# Recognition of UPF0235 protein A2V86_14375 by a minibinder

An isoleucine one place from the end of the chain stands out in the site on bacterial UPF0235 protein A2V86_14375. In the starting model, side chains from all three helices of an 88-residue minibinder gather around it. Every structure here is a prediction, and every statement about binding is drawn from those predictions, with nothing measured.

Target sequence: MENIILKVYLQPRSSKNEIVGPYRDGIKVKVTAPPVDEKANEALIRFLSKELGIPPSQVEIIKGQRSREKTLSISGIKNLVDLPNSSKCLDFKGKIH

Starting binder: DSEEERKRRTFFELLREMNELNNKMLNKLQELGETKKTQKLLIKVIYRYIKARAILRAFKRGEDVSLKKMREWIEKGKELHKEILALQ

This is the structural model for those sequences.
Amino acid sequence: MENIILKVYLQPRSSKNEIVGPYRDGIKVKVTAPPVDEKANEALIRFLSKELGIPPSQVEIIKGQRSREKTLSISGIKNLVDLPNSSKCLDFKGKIH
Amino acid sequence: DSEEERKRRTFFELLREMNELNNKMLNKLQELGETKKTQKLLIKVIYRYIKARAILRAFKRGEDVSLKKMREWIEKGKELHKEILALQ
């Protein structure tokens, strides 16, 4: 029960990496990588793991390695609940409105 | 305690609240098991995890963030939580 199964609709050769949002039975994701299976897959894993705040090894393509419609297994999404306290966030540069 | 210090404290409090709410929803969906309805709601919860991380990264990177928008996102999460609880 610790793995989440997620459908991803991948669009390579985009201007930027972006999670577009909910799409059909999954999410739509854009990556800059060319539509070469290995490069697009590597870009997807790296990008999504960064967006979810988990190691890339916890994002696995279990179906659709050669398809733009992919099924992913994602583990450990809940384990990244520790947010820095305010005293350890001095390098945060944003403005709050 | 400056206005900026209070805003930063509130920002992190709201992020923690978003994350805790997301964890509650994910736990409940996993308890209910995989159905067509729970999978549809799971996608919404996953998007909320991604959004919370995106807000934190934007703030770290120097982008402006809005406490009002974060509170709106929390209220949307509470509505989604009610929808999940109604599946019991």

That isoleucine is the target's Ile96. Each round makes substitutions in the parent sequence, meaning the best binder so far.

## Round 1: Y49R

Tyr49, in the binder's second helix, rests against target Ile77. With arginine there, predicted affinity rises, and the variant becomes the parent sequence. Arg49 keeps the Ile77 contact and adds hydrogen bonds to the target backbone at Leu52 and Ile77. Its aliphatic stem probably stands in for the ring, while its guanidinium group reaches backbone carbonyls.

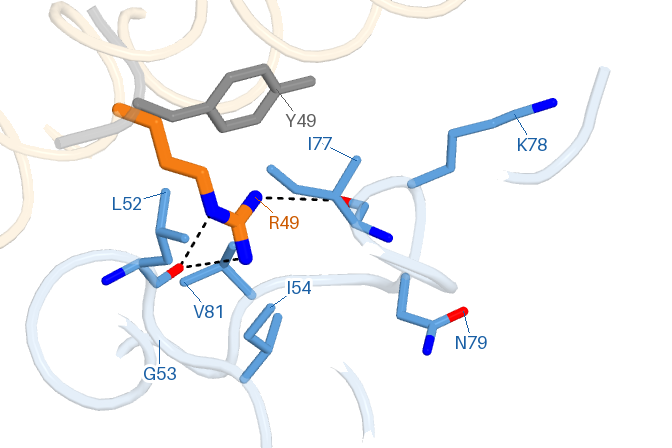
Y49R near target Leu52 and Ile77, with the old side chain gray, the new one orange and target residues blue. Each close-up shows one of several predicted models, with close polar atoms joined by dashes; a bond that most other predictions lack is treated as absent in the text.

## Round 2: L15V+L56Q

Binder Leu15, in the first helix, meets target Leu83, while Leu56, in the second, meets target Pro84 and Phe92. Predicted affinity holds about level, and the parent sequence stays. Both new side chains only graze those partners, and binder Lys60 gains a salt bridge to target Asp91. The lost packing may be unimportant or offset elsewhere.

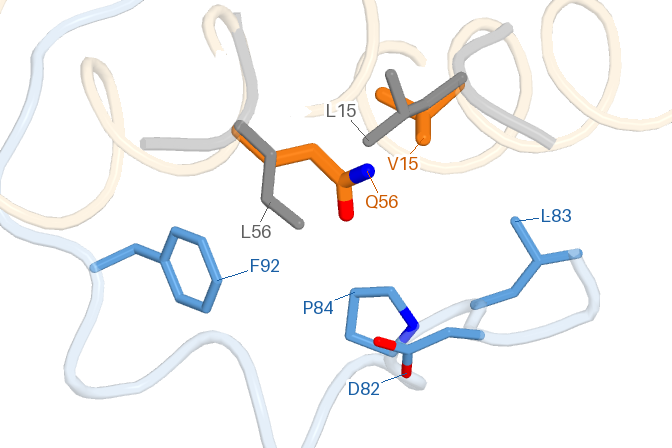
L15V+L56Q with target Leu83, Pro84 and Phe92.

## Round 3: K60A

Lys60, late in the binder's second helix, lies against target Phe92. The alanine variant performs about equally in silico and is not kept. Ala60 still touches the ring, suggesting that this contact needs neither a long chain nor a charge.

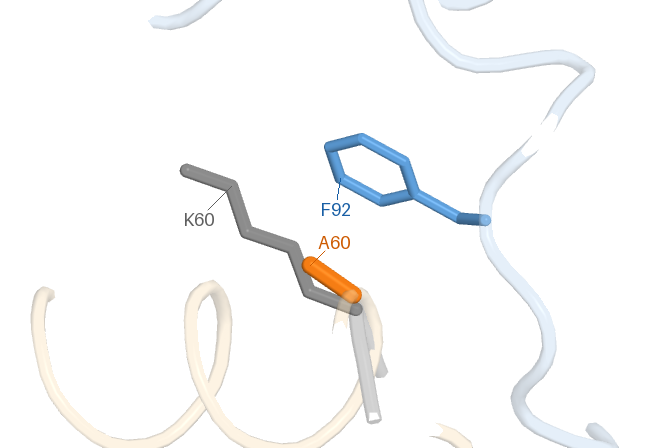
K60A beside target Phe92.

## Round 4: I46L

In the binder's second helix, Ile46 lightly brushes target Ile4, Leu6 and Leu52. Leucine gives a comparable predicted binder, so isoleucine remains. Leu46 settles against target Ile4 and Ile77, and this hydrophobic patch appears to accept either branching pattern.

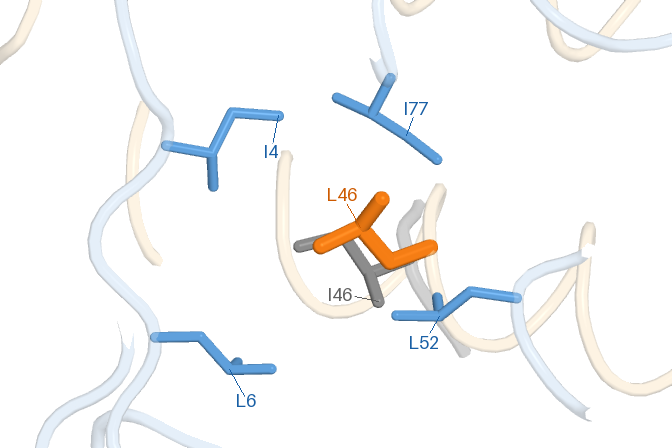
I46L among target Ile4, Leu6, Leu52 and Ile77.

## Round 5: I43G+F59Y

Both positions belong to the binder's second helix. Ile43 sits against target Gly26, while Phe59 contacts target Phe92, Gly94 and Ile96 and shares a backbone hydrogen bond with Gly94. The variant is predicted to bind far more tightly and becomes the parent sequence.

Tyr59 keeps the same contacts, and Gly43 only skims the target. Nearby, binder Lys44 now meets target Pro22, binder Glu34 meets target Ile5, and binder Gln30 hydrogen-bonds to the backbone of target Glu2. Removing bulk at position 43 may let this region seat more closely, but neither substitution is tested alone, so the credit cannot be divided.

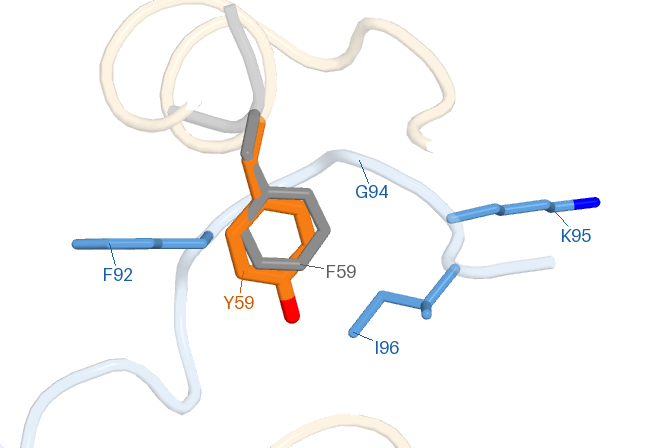
F59Y with target Phe92, Gly94 and Ile96.

## Round 6: F12R

Phe12, in the binder's first helix, nestles among target Pro84, Ser86, Cys89 and Phe92. Arginine leaves predicted affinity much as it is and is not adopted. Arg12 hydrogen-bonds to the target backbone at Pro84 and Asn85 and lies along target Asn85, Ser86, Ser87 and Leu90. Polar contacts may be replacing aromatic packing at roughly equal value.

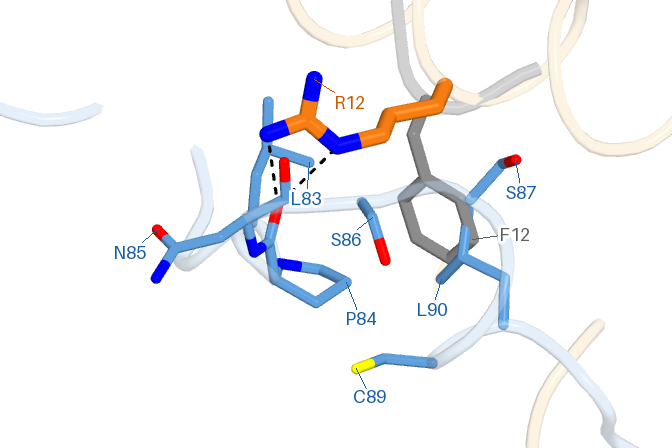
F12R near target Pro84, Asn85, Ser86 and Leu90.

## Round 7: D64E

Asp64, on the binder's short strand, touches and hydrogen-bonds to the target's terminal His97. The glutamate variant is expected to bind about as well, and the parent sequence stands. Glu64 preserves both interactions, so the extra methylene seems to matter little.

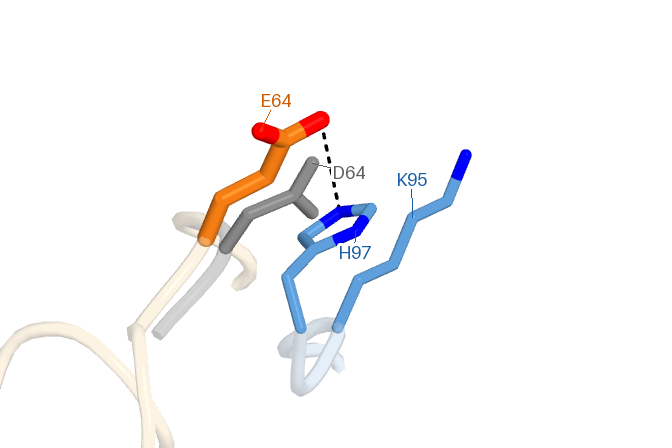
D64E beside target Lys95 and His97.

## Round 8: D64Y

Binder Asp64, the partner of target His97, now becomes tyrosine. Predicted affinity shows no clear shift, so aspartate stays. Tyr64 loses the hydrogen bond but leans on target Lys95 and His97. Neither that bond nor the negative charge appears essential.

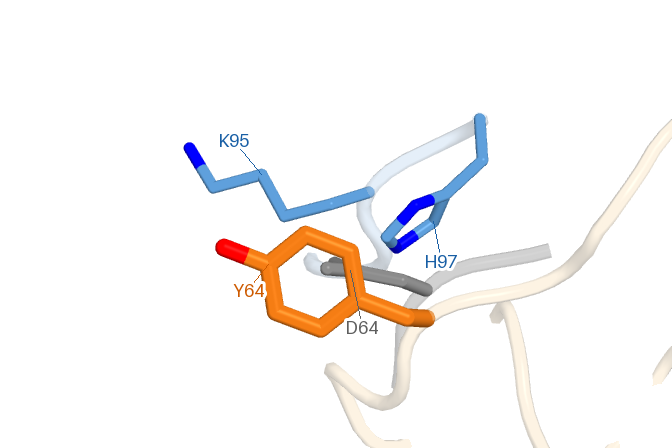
D64Y with target Lys95 and His97.

## Round 9: Y47K

Tyr47, in the binder's second helix, covers Ile19, Gly21 and Pro22 on a target strand. The lysine variant is a far poorer predicted binder and is discarded. Lys47 forms hydrogen bonds to the backbone of target Ile19 and Val20, but the ring's packing is gone. Glycine leaves a strand's backbone open to a flat ring, and a flexible amine, costly to desolvate, probably cannot repay the loss of that fit.

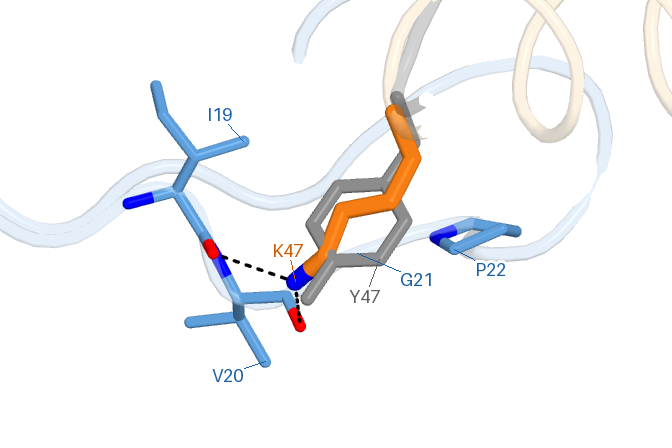
Y47K against target Ile19, Val20, Gly21 and Pro22.

## Round 10: R53K+E63K

Arg53, in the binder's second helix, hydrogen-bonds to the backbone of target Glu51 and contacts target Leu52 and Gly53. Glu63, in a binder loop, scarcely reaches target Gly94 and Lys95. The pair roughly matches the parent sequence in silico and is set aside. Lys53 retains only the Gly53 contact and Lys63 stays peripheral, suggesting that the arginine's hydrogen bond is dispensable.

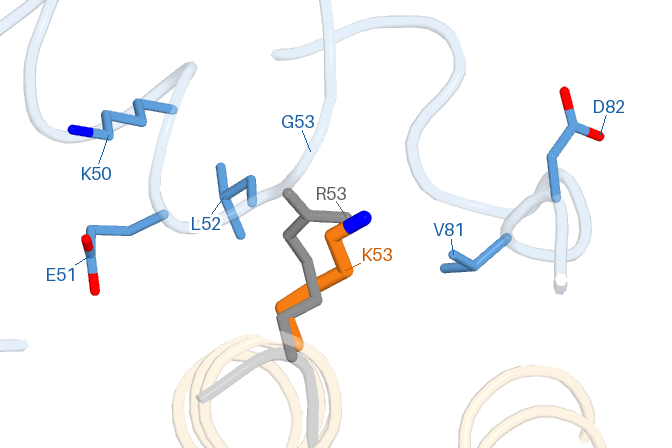
R53K near target Glu51, Leu52 and Gly53.

## Round 11: K60F

Binder Lys60, next to target Phe92, is exchanged for phenylalanine. Predicted binding is similar, and lysine is retained. Phe60 reaches target Pro84 as well as Phe92, while binder Phe12 loses its contact with Phe92. The added ring may simply redistribute packing at a position that also tolerates alanine.

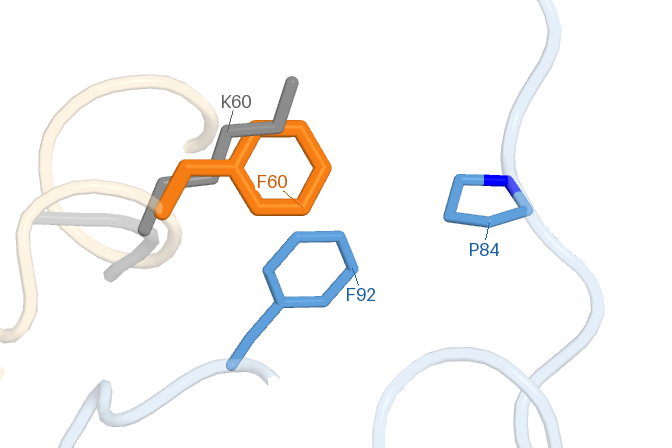
K60F with target Pro84 and Phe92.

## Round 12: R16E

Arg16, in the binder's first helix, makes only glancing contact with target Leu83. Reversing its charge leaves predicted affinity essentially unchanged, and the substitution is dropped. Glu16 is just as marginal, which probably explains the indifference.

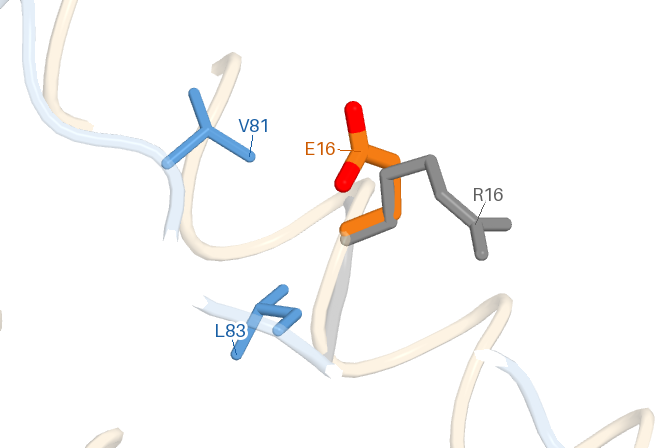
R16E near target Val81 and Leu83.

## Round 13: F12R+D64K

Binder Phe12 contacts target Pro84, Ser86, Cys89 and Phe92, and binder Asp64 hydrogen-bonds to target His97. The variant is expected to be neither a stronger nor a weaker binder, so the parent sequence continues. This time Arg12 contacts only Ser86, and Lys64 touches His97 without a hydrogen bond. The contacts do not explain the tolerance, and they cast doubt on the compensation suggested in round 6.

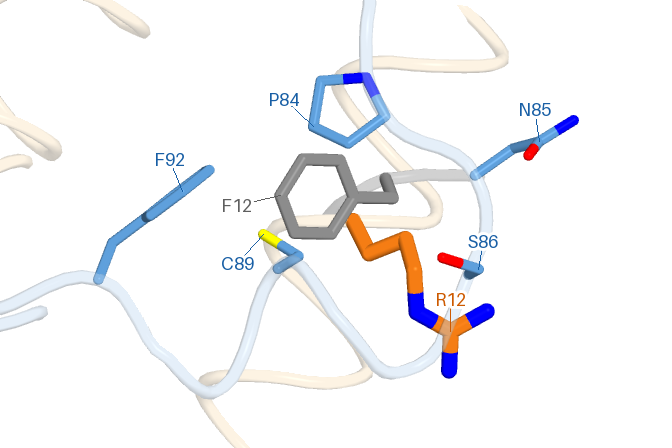
F12R among target Pro84, Ser86, Cys89 and Phe92.

## Round 14: L67I

Leu67, in the binder's third helix, presses against target Ile96 and shares a backbone hydrogen bond with target His97. Isoleucine performs on a par in silico and is not carried forward. Both interactions persist, so either aliphatic isomer seems to serve.

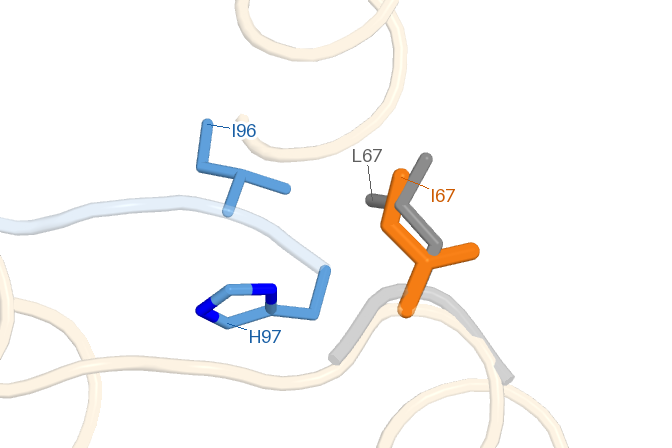
L67I beside target Ile96 and His97.

## Round 15: K40R+D64N

Lys40, early in the binder's second helix, grazes target Arg24 and Asp25, while binder Asp64 engages target His97. Predicted affinity remains about the same, and neither substitution is kept. Arg40 stays at the margin and Asn64 maintains the hydrogen bond, again implying that position 64 needs no charge.

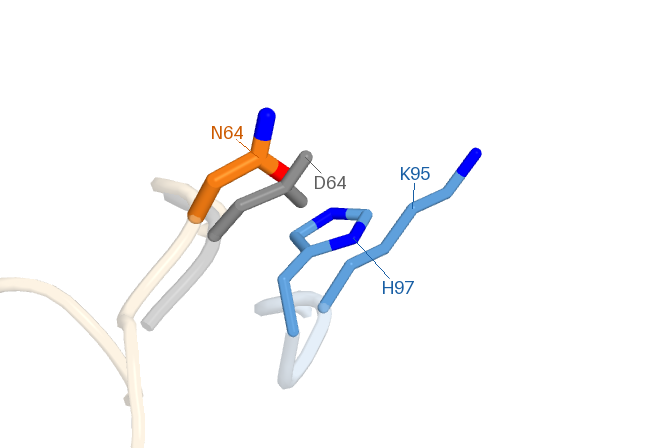
D64N with target Lys95 and His97.

## Round 16: K7A

Lys7, in the binder's first helix, flanks target Ile96. Alanine gives a similar predicted binder, leaving the parent sequence in place. Ala7 still contacts Ile96, so the outer part of the lysine probably contributes little.

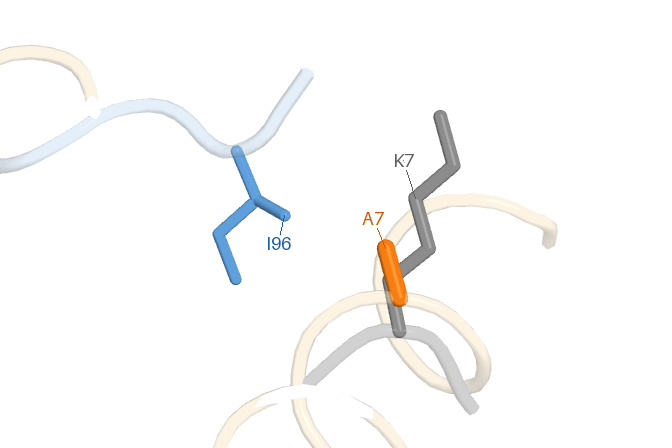
K7A beside target Ile96.

## What the target wants from a binder

The best design carries I43G+Y49R+F59Y. It is predicted to bind far more tightly than the starting binder, and its interface is modelled with confidence.

Final binder: DSEEERKRRTFFELLREMNELNNKMLNKLQELGETKKTQKLLGKVIYRRIKARAILRAYKRGEDVSLKKMREWIEKGKELHKEILALQ

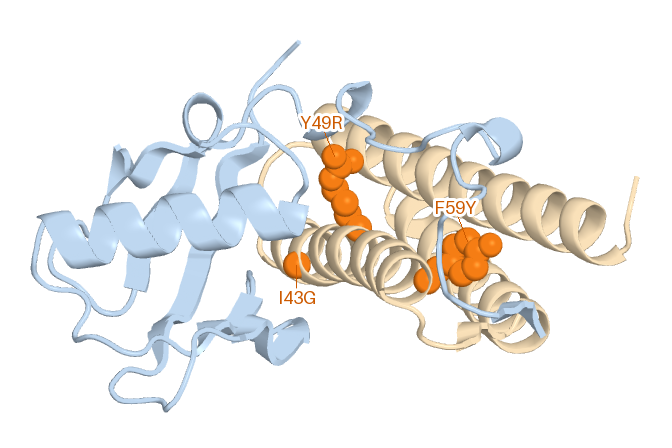
The final complex, with the target pale blue, the binder pale orange and side chains that differ from the start as orange spheres.

The clearest preferences lie along the binder's second helix. The predictions favor tyrosine at position 47, covering target Ile19, Gly21 and Pro22, and arginine at 49, combining packing with hydrogen bonds to the target backbone. They also favor glycine at 43 together with tyrosine at 59.

Around target Ile96, the model places the binder's aromatic Phe11 and Tyr59 and aliphatic Val65 and Leu67, with backbone hydrogen bonds securing the target's tail. Binder Leu42, Ile46 and Ile50 supply further hydrophobic contact, and binder Arg57 forms a salt bridge with target Glu51. Positions 11, 42, 50, 57 and 65 are never varied, so their roles rest on the modelled structure alone.

Binder positions 7, 12, 15, 16, 40, 46, 53, 56, 60, 63, 64 and 67 accept the substitutions tried without clear gain or loss, even where contacts change. The predictions argue chiefly against trading the ring at 47 for a flexible, charged side chain, even one that makes new hydrogen bonds.